# Reshaping a nanobody interface on a YlbF family regulator

The starting design is a nanobody that lies across the helices of its target, a YlbF family regulator from the Terrabacteria group. All structures and binding effects here come from calculation, with no experimental measurement.

Target sequence: MNNIKVKIDELIDLISKQSEITRFNEIVKAMEQNELINDKITQLRKYQQKMVIYEAKGNQVPEEAQKHYDELYNELLEIPLYNEYMLLLEEINNLYQDIINIIEQELNKDINREVFGMDES

Starting nanobody: QVQLQESGGGLVQAGGSLRLSCAASGTTFIPIPEGWYRQAPGKEREFVATIIHEYQDDYADSVKGRFTISRDNAKNTVYLQMNSLKPEDTAVYYCAVEVVSKPFKLYWGQGTQVTVSS

Modelled complex:
């Protein structure tokens, strides 16, 4: 086993302990029990399914269906618990992207070292 | 840009089981709503199952109790477990991901064939 796998395992452990991940899981459980959120998601899903079928046929999605979908989505975002869920999703995506960028930069350093006769790791 | 790859299709006898996978790749890591659709020859594409926000799932009436959708966030993969398969389930199965945006935008996989023989 090499140092790359060890560092990846260490990174995965650190990621799993980030407060964003822990808080996300707590919010998901709270949303499972929230009837208002679940009713609105159910309504939103019905409009999603209708719009998907139009797109699958190559037809333009009806403007009224798009408007109803947008209204339901905005109503969901006004519910504090759901709004926090969406904000945490954005934070998690930013964290994940930052980590990927750092990993890519580190990998590029190792590749450049090998190409130009650098020290073996 | 999100890319979707289905796998796990094949030929199976009636009463059998298959597990489809939809792996998502691209520049995003979000548990976004994902769904399964299917299209039999000469038929319109129809809804099969969806999973929203890690916890809310829904099924077409024709598959309730036989199909189960689930998500593995670590692999960014959505699964469709299909049990008690019937010849009527024969179709190309597609996964789809909605990007919440204005206008509504949808990404499809290439599809995987499921054939259920009598």

Residues are numbered sequentially along each chain, rather than by an antibody scheme. The nanobody's CDR1 loop rests on target Leu89, Ile92, Asn93 and Tyr96. CDR2 reaches target Val28, Met31, Glu32, Arg45 and Tyr85, while CDR3 meets target Met51, Val52, Glu55, Asp70 and Tyr73. The framework covers target Gln49, Val52 and Ala56, and its Glu44 forms a salt bridge with target Lys57.

Every mutation is in the nanobody. Each candidate is built from, and compared with, the best design so far, called the working design.

## CDR1 and its neighboring loops

The first candidate changes threonine 28 to isoleucine, isoleucine 30 to arginine and serine 101 to proline. It outperforms the start in silico and becomes the working design. Where Thr28 grazes target Asn93, Ile28 makes a backbone hydrogen bond to it. Arg30 gives up packing on that asparagine and only brushes target Tyr85 and Leu89. Pro101 settles against target Tyr73, whereas the serine has no lasting contact. A proline ring suits an aromatic face, but no single mutation can be credited.

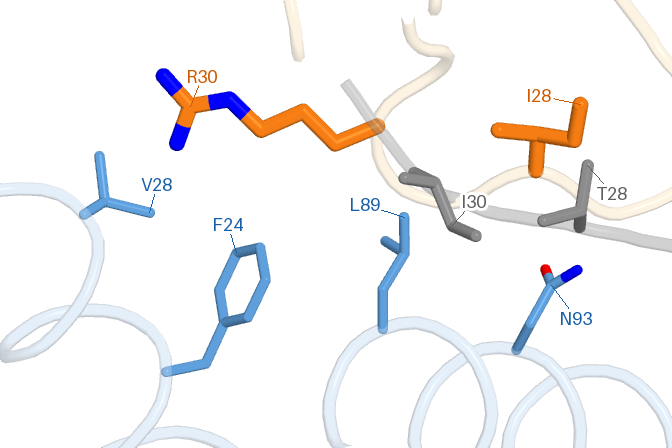
Threonine 28 to isoleucine and isoleucine 30 to arginine near target Phe24, Leu89 and Asn93, with the old binder overlaid on the new pose, old side chains gray, new ones orange and target residues blue. Throughout, dashed lines are the polar contacts of just the one model drawn; the text counts only contacts that most of the models share.

Arginine 30 to tryptophan, isoleucine 52 to leucine and phenylalanine 104 to methionine together leave the score about level, so the working design stays. Despite its size, Trp30 only skims target Leu89, Ile92 and Tyr96. Leu52 keeps target Ile41 but loses Arg45, and Met104 retains the phenylalanine's packing except on target Glu55.

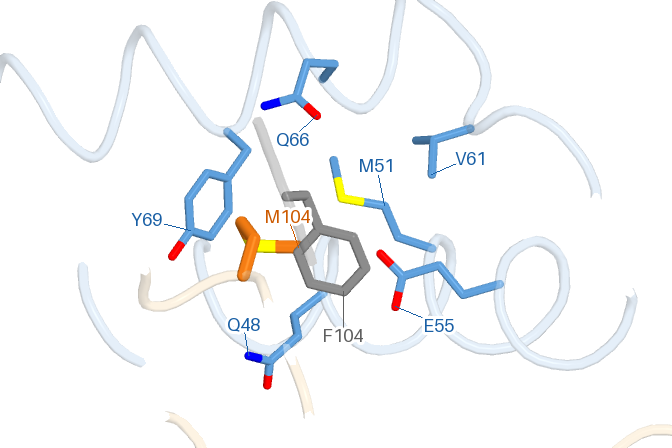
Phenylalanine 104 to methionine beside target Gln48, Met51, Glu55 and Tyr69.

Proline 33 to glutamine is far superior by the score and is carried forward. The proline merely rests against target Arg45, while the glutamine hydrogen-bonds to both Arg45 and Gln48. An amide can donate and accept hydrogen bonds, which probably suits this polar patch. Removing proline may also let CDR1 resettle: Arg30 gains a backbone hydrogen bond to target Asn93 and Ile32 reaches target Met86, although Phe29 loses hydrophobic contacts.

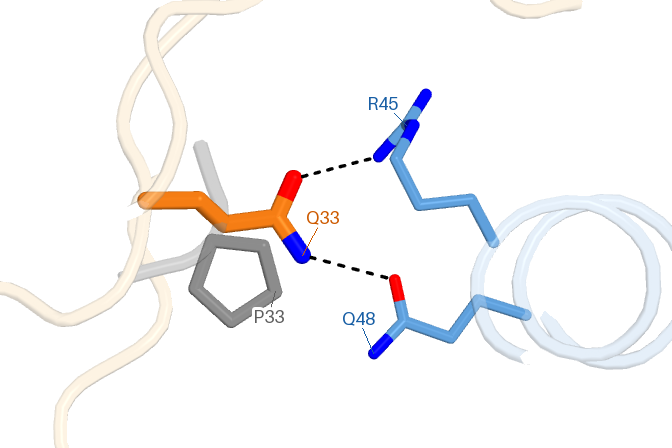
Proline 33 to glutamine with target Arg45 and Gln48.

Combining isoleucine 28 to phenylalanine, proline 31 to threonine, tyrosine 55 to leucine and lysine 102 to leucine underperforms in silico. Phe28 leaves target Tyr96 and Ile100 for Gln97, and Thr31 loses the proline's faint touch on target Tyr85. Leu55 keeps target Met31 and Glu32 but loses Val28 and the hydrogen bond to Asn38. Leu102 still packs near target Tyr73 but cannot make the lysine's hydrogen bond to Asn74. Any of these losses could contribute.

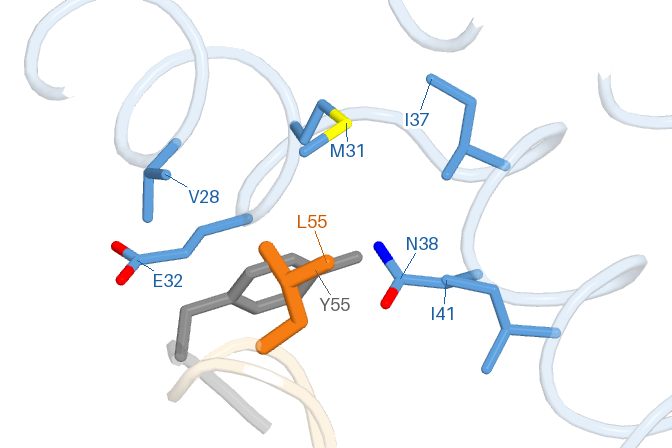
Tyrosine 55 to leucine among target Val28, Met31, Glu32 and Asn38.

## Along CDR3 and CDR2

A candidate with proline 31 to glycine, proline 103 to glutamate and leucine 106 to tyrosine is inferior by the score. Neither Gly31 nor Glu103 holds on to the target. Tyr106 improves on the leucine's light contacts, packing against target Val52 and making a backbone hydrogen bond to Glu55. Elsewhere, however, Ile28 loses target Ile100, Arg30 loses target Phe24, and Pro101 loses a backbone hydrogen bond to target Tyr69. Replacing two prolines may loosen the loops.

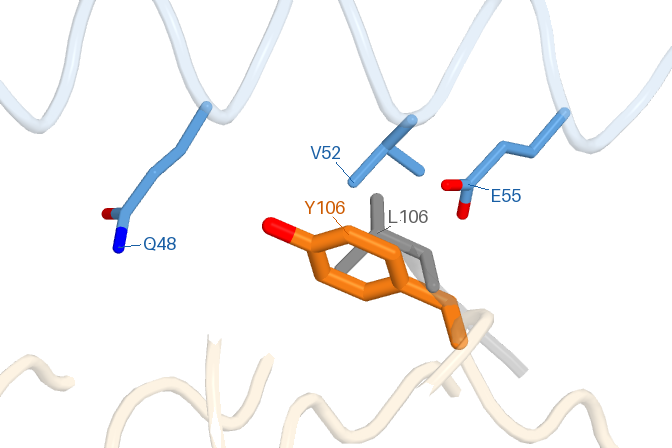
Leucine 106 to tyrosine near target Gln48, Val52 and Glu55.

Aspartate 57 to threonine is predicted to be harmless, but brings no gain and is not kept. Neither side chain makes a persistent target contact, which probably explains why the charge is dispensable.

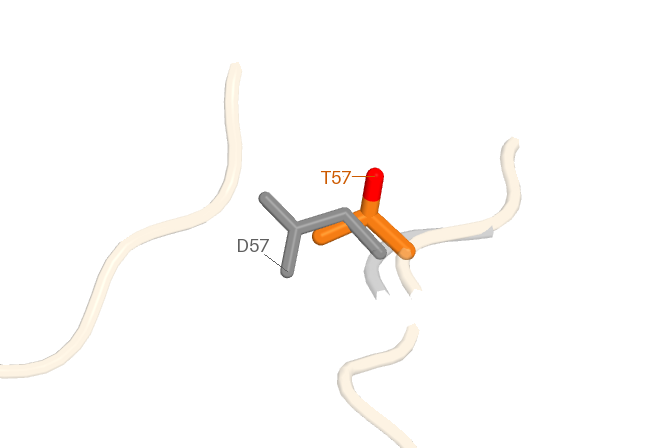
Aspartate 57 to threonine, with no target residue close enough to draw.

With lysine 105 to histidine, the score is again essentially unchanged. The histidine hydrogen-bonds to target Glu55, which the lysine only grazes. A new surface hydrogen bond may do little more than replace one to water, and Lys105 stays.

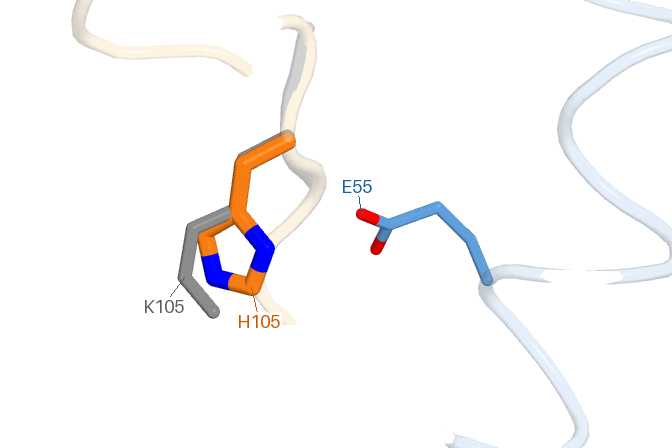
Lysine 105 to histidine next to target Glu55.

Threonine 50 to valine, proline 103 to glutamine and leucine 106 to proline are together predicted to be very harmful. Val50 packs more closely on target Arg45, and Pro106 on target Glu55, while Gln103 stays clear of the target just as the proline does. Lys102 loses target Asp70. These modest shifts do not explain so large a drop, though removing one proline and adding another could distort CDR3.

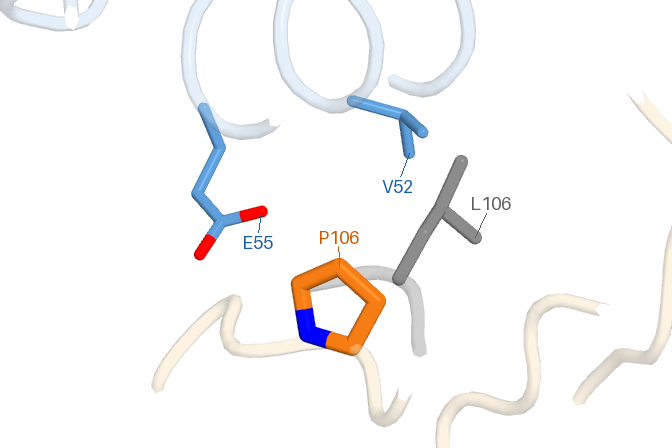
Leucine 106 to proline beside target Val52 and Glu55.

On its own, proline 103 to glycine underperforms in silico. The glycine gains only fleeting contact with target Gln66 and Asp70, and neighboring Lys102 slips off Asp70. Since the proline has no steady target partner, its value may lie in shaping this version of the loop.

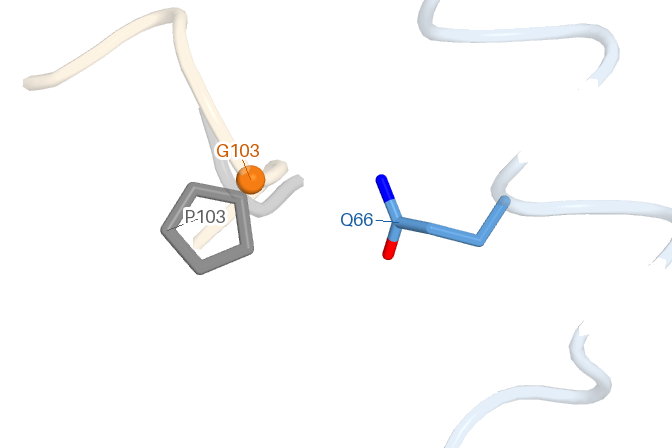
Proline 103 to glycine near target Gln66.

Tyrosine 55 to valine is predicted to be harmful. The tyrosine spans target Val28, Met31, Glu32 and Asn38 and hydrogen-bonds to Asn38, while valine reaches only Met31. Nanobody Gln56 picks up a hydrogen bond to that asparagine, apparently without making up the loss. The site seems to favor a large ring with hydrogen-bonding capacity.

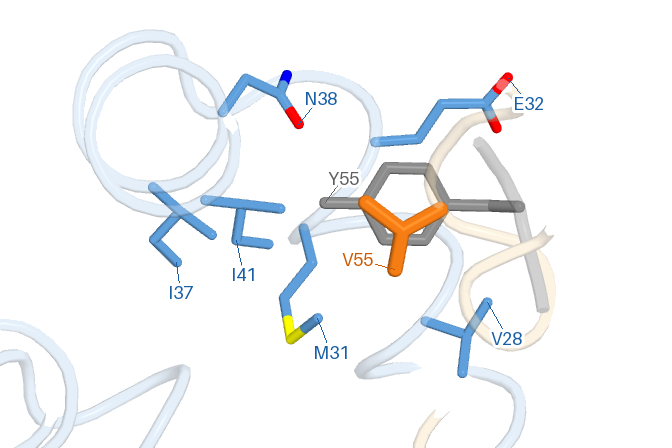
Tyrosine 55 to valine among target Val28, Met31, Glu32 and Asn38.

Lysine 102 to valine performs about the same as the working design in silico and is set aside. Valine keeps the packing on target Tyr73 but loses Asp70 and the hydrogen bond to Asn74. The lysine's polar contacts therefore appear to add little.

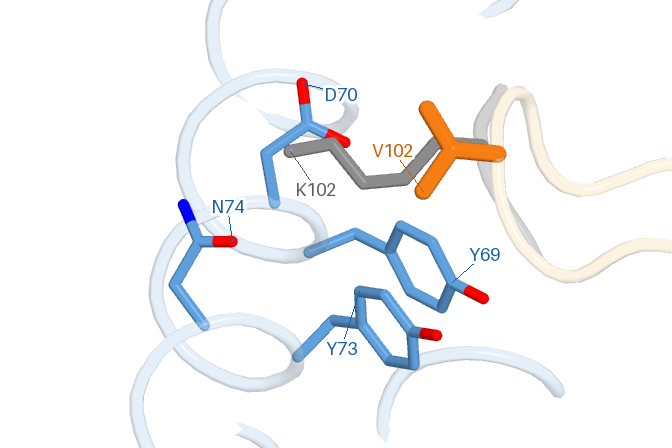
Lysine 102 to valine beside target Asp70, Tyr73 and Asn74.

Changing lysine 102 to tyrosine is predicted to be harmless, with no advantage, so the lysine remains. Tyrosine packs on target Asp70 and Tyr73 and hydrogen-bonds to Asp70 instead of Asn74. This position seems to accept quite different side chains, all of which touch target Tyr73.

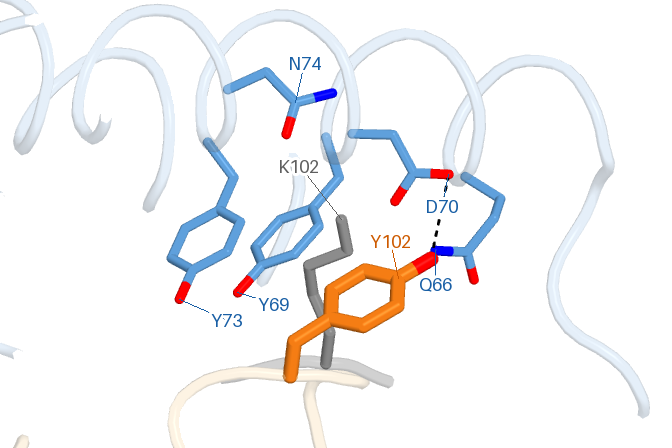
Lysine 102 to tyrosine beside target Asp70, Tyr73 and Asn74.

## The target surface around Asn38, Arg45 and Gln48

Isoleucine 28 to tyrosine, tyrosine 55 to threonine, aspartate 58 to threonine and lysine 105 to histidine give a candidate that is inferior by the score. Tyr28 loses target Ile100 and only brushes Asn93 and Tyr96. Thr55 and His105 make no lasting contact, and Thr58 trades a salt bridge with target Arg45 for a hydrogen bond. Losing Tyr55 is a plausible cause, given the valine result, but it is not isolated here.

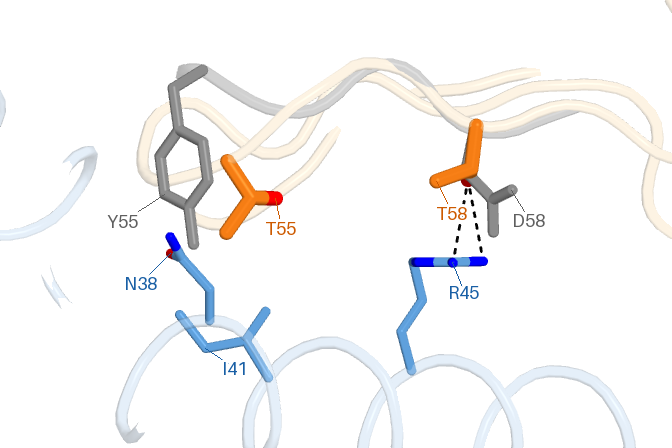
Tyrosine 55 to threonine and aspartate 58 to threonine near target Asn38, Ile41 and Arg45, with the old binder overlaid on the new pose.

Glutamine 56 to leucine, aspartate 58 to glycine, proline 103 to glycine and phenylalanine 104 to glycine together outperform the working design in silico, and this candidate replaces it. Leu56 packs on target Asn38 and Ile41, which the glutamine only skims. Gly58 gives up the salt bridge to target Arg45, and Gly104 sheds the phenylalanine's packing on target Gln48, Met51, Val52 and Tyr69. In exchange, the backbones of Gly103 and Gly104 hydrogen-bond to target Gln66 and Gln48, respectively, and Glu98 also bonds to Gln48.

Gly103 alone is predicted to be harmful, so context matters. Two adjacent glycines may let the backbone approach more closely, or the CDR2 mutations may outweigh a cost in CDR3.

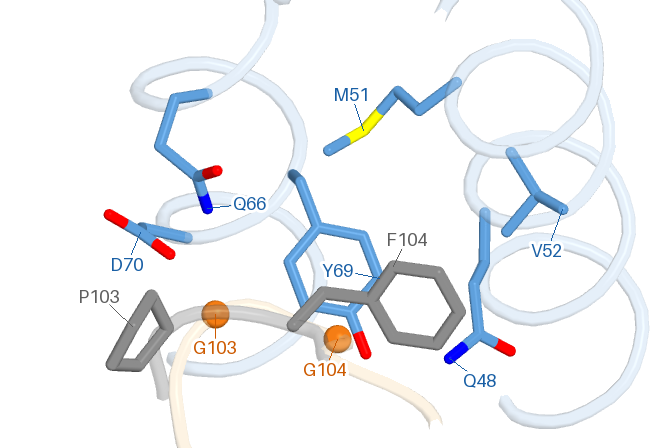
Phenylalanine 104 to glycine and proline 103 to glycine near target Gln48, Met51, Gln66 and Tyr69.

The set of arginine 30 to lysine, threonine 50 to leucine, tyrosine 55 to proline and leucine 56 to lysine underperforms badly in silico. Lys30 keeps most of the arginine's contacts, swapping target Tyr96 for Leu89, and Leu50 packs more closely on target Arg45. Pro55 and Lys56, however, both lose hold of the target, abandoning Met31, Glu32, Asn38 and Ile41. Ile28 also leaves target Tyr96 and Ile100. The detached CDR2 tip probably accounts for part of the drop.

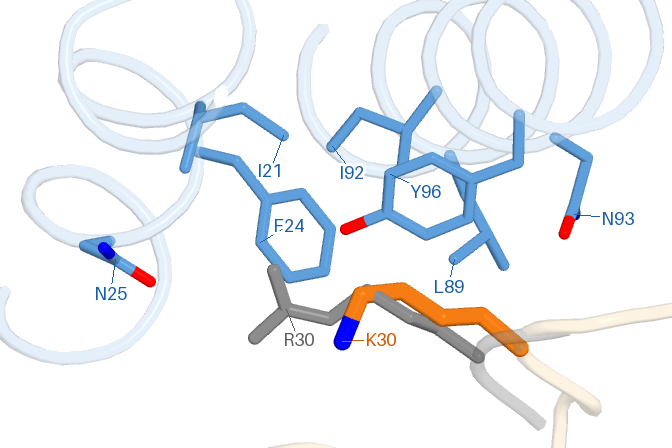
Arginine 30 to lysine among target Phe24, Leu89, Ile92, Asn93 and Tyr96.

Tyrosine 55 to isoleucine, glycine 58 to phenylalanine and glycine 103 to serine make a candidate far inferior by the score. Ile55 keeps target Met31 and Glu32 but loses Asn38. Phe58 finds target Thr42, while Ser103 loses the backbone hydrogen bond to target Gln66. Ile28 again comes away from target Tyr96 and Ile100, suggesting a disturbance beyond the mutated sites.

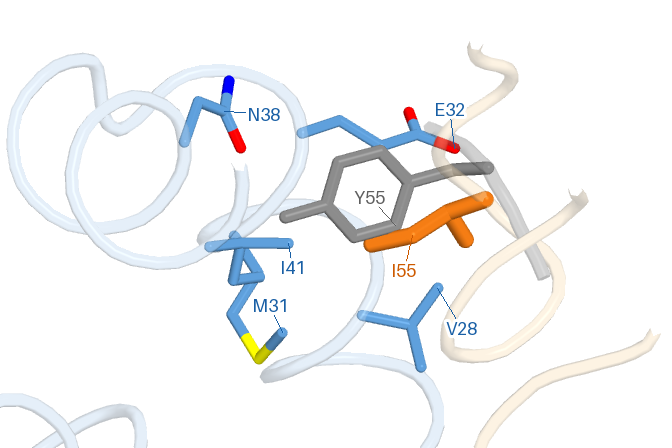
Tyrosine 55 to isoleucine among target Met31, Glu32, Asn38 and Ile41.

Glutamate 98 to asparagine is predicted to be harmful. The glutamate hydrogen-bonds to target Gln48, whereas the shorter, neutral asparagine only grazes Gln48 and Tyr69. Reach, charge or both appear to matter, and added packing elsewhere on target Arg45 and Leu89 does not compensate.

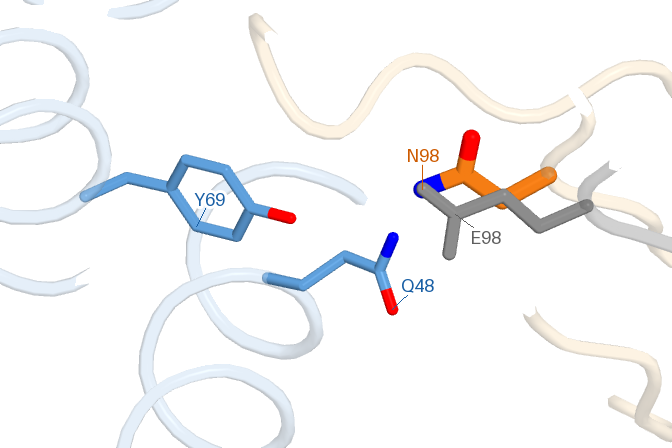
Glutamate 98 to asparagine near target Gln48 and Tyr69.

## What the target wants from a binder

The best design is the working design that carries Ile28, Arg30, Gln33, Leu56, Gly58, Pro101, Gly103 and Gly104. It is far superior to the start by the score, and its interface is predicted with confidence.

Final nanobody: QVQLQESGGGLVQAGGSLRLSCAASGTIFRPIQEGWYRQAPGKEREFVATIIHEYLDGYADSVKGRFTISRDNAKNTVYLQMNSLKPEDTAVYYCAVEVVPKGGKLYWGQGTQVTVSS

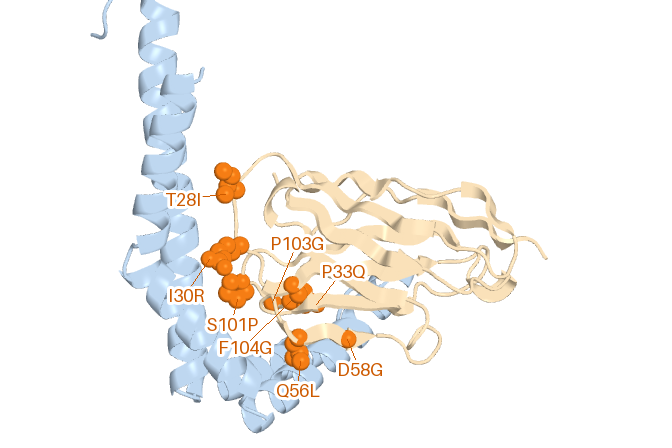
The final complex, with the target pale blue, the nanobody pale orange and side chains that differ from the start shown as orange spheres.

The predictions favor hydrogen-bonding partners for target Gln48, supplied by nanobody Gln33, Glu98 and the Gly104 backbone. Single mutations support both side chains. They also support Tyr55, whose ring and hydroxyl suit the mixed patch at target Met31, Glu32 and Asn38. Beside it, Ile52 and Leu56 cover target Ile41, and His53 hydrogen-bonds to target Tyr82 and Tyr85.

The favored design also offers nonpolar surface to the target's hydrophobic residues. Ile28 meets target Tyr96 and Ile100, the long chain of Arg30 lies on target Phe24, Ile92 and Tyr96, and Pro101 rests on target Tyr73 and Met86. Framework Tyr37 and Trp108 cover target Val52. None of these contributions is isolated.

Nanobody positions 57, 102 and 105 tolerate the single mutations tried, with no computed gain. The predictions argue against smaller side chains at 55, asparagine at 98, proline at 33, and glycine at 103 without its accompanying mutations.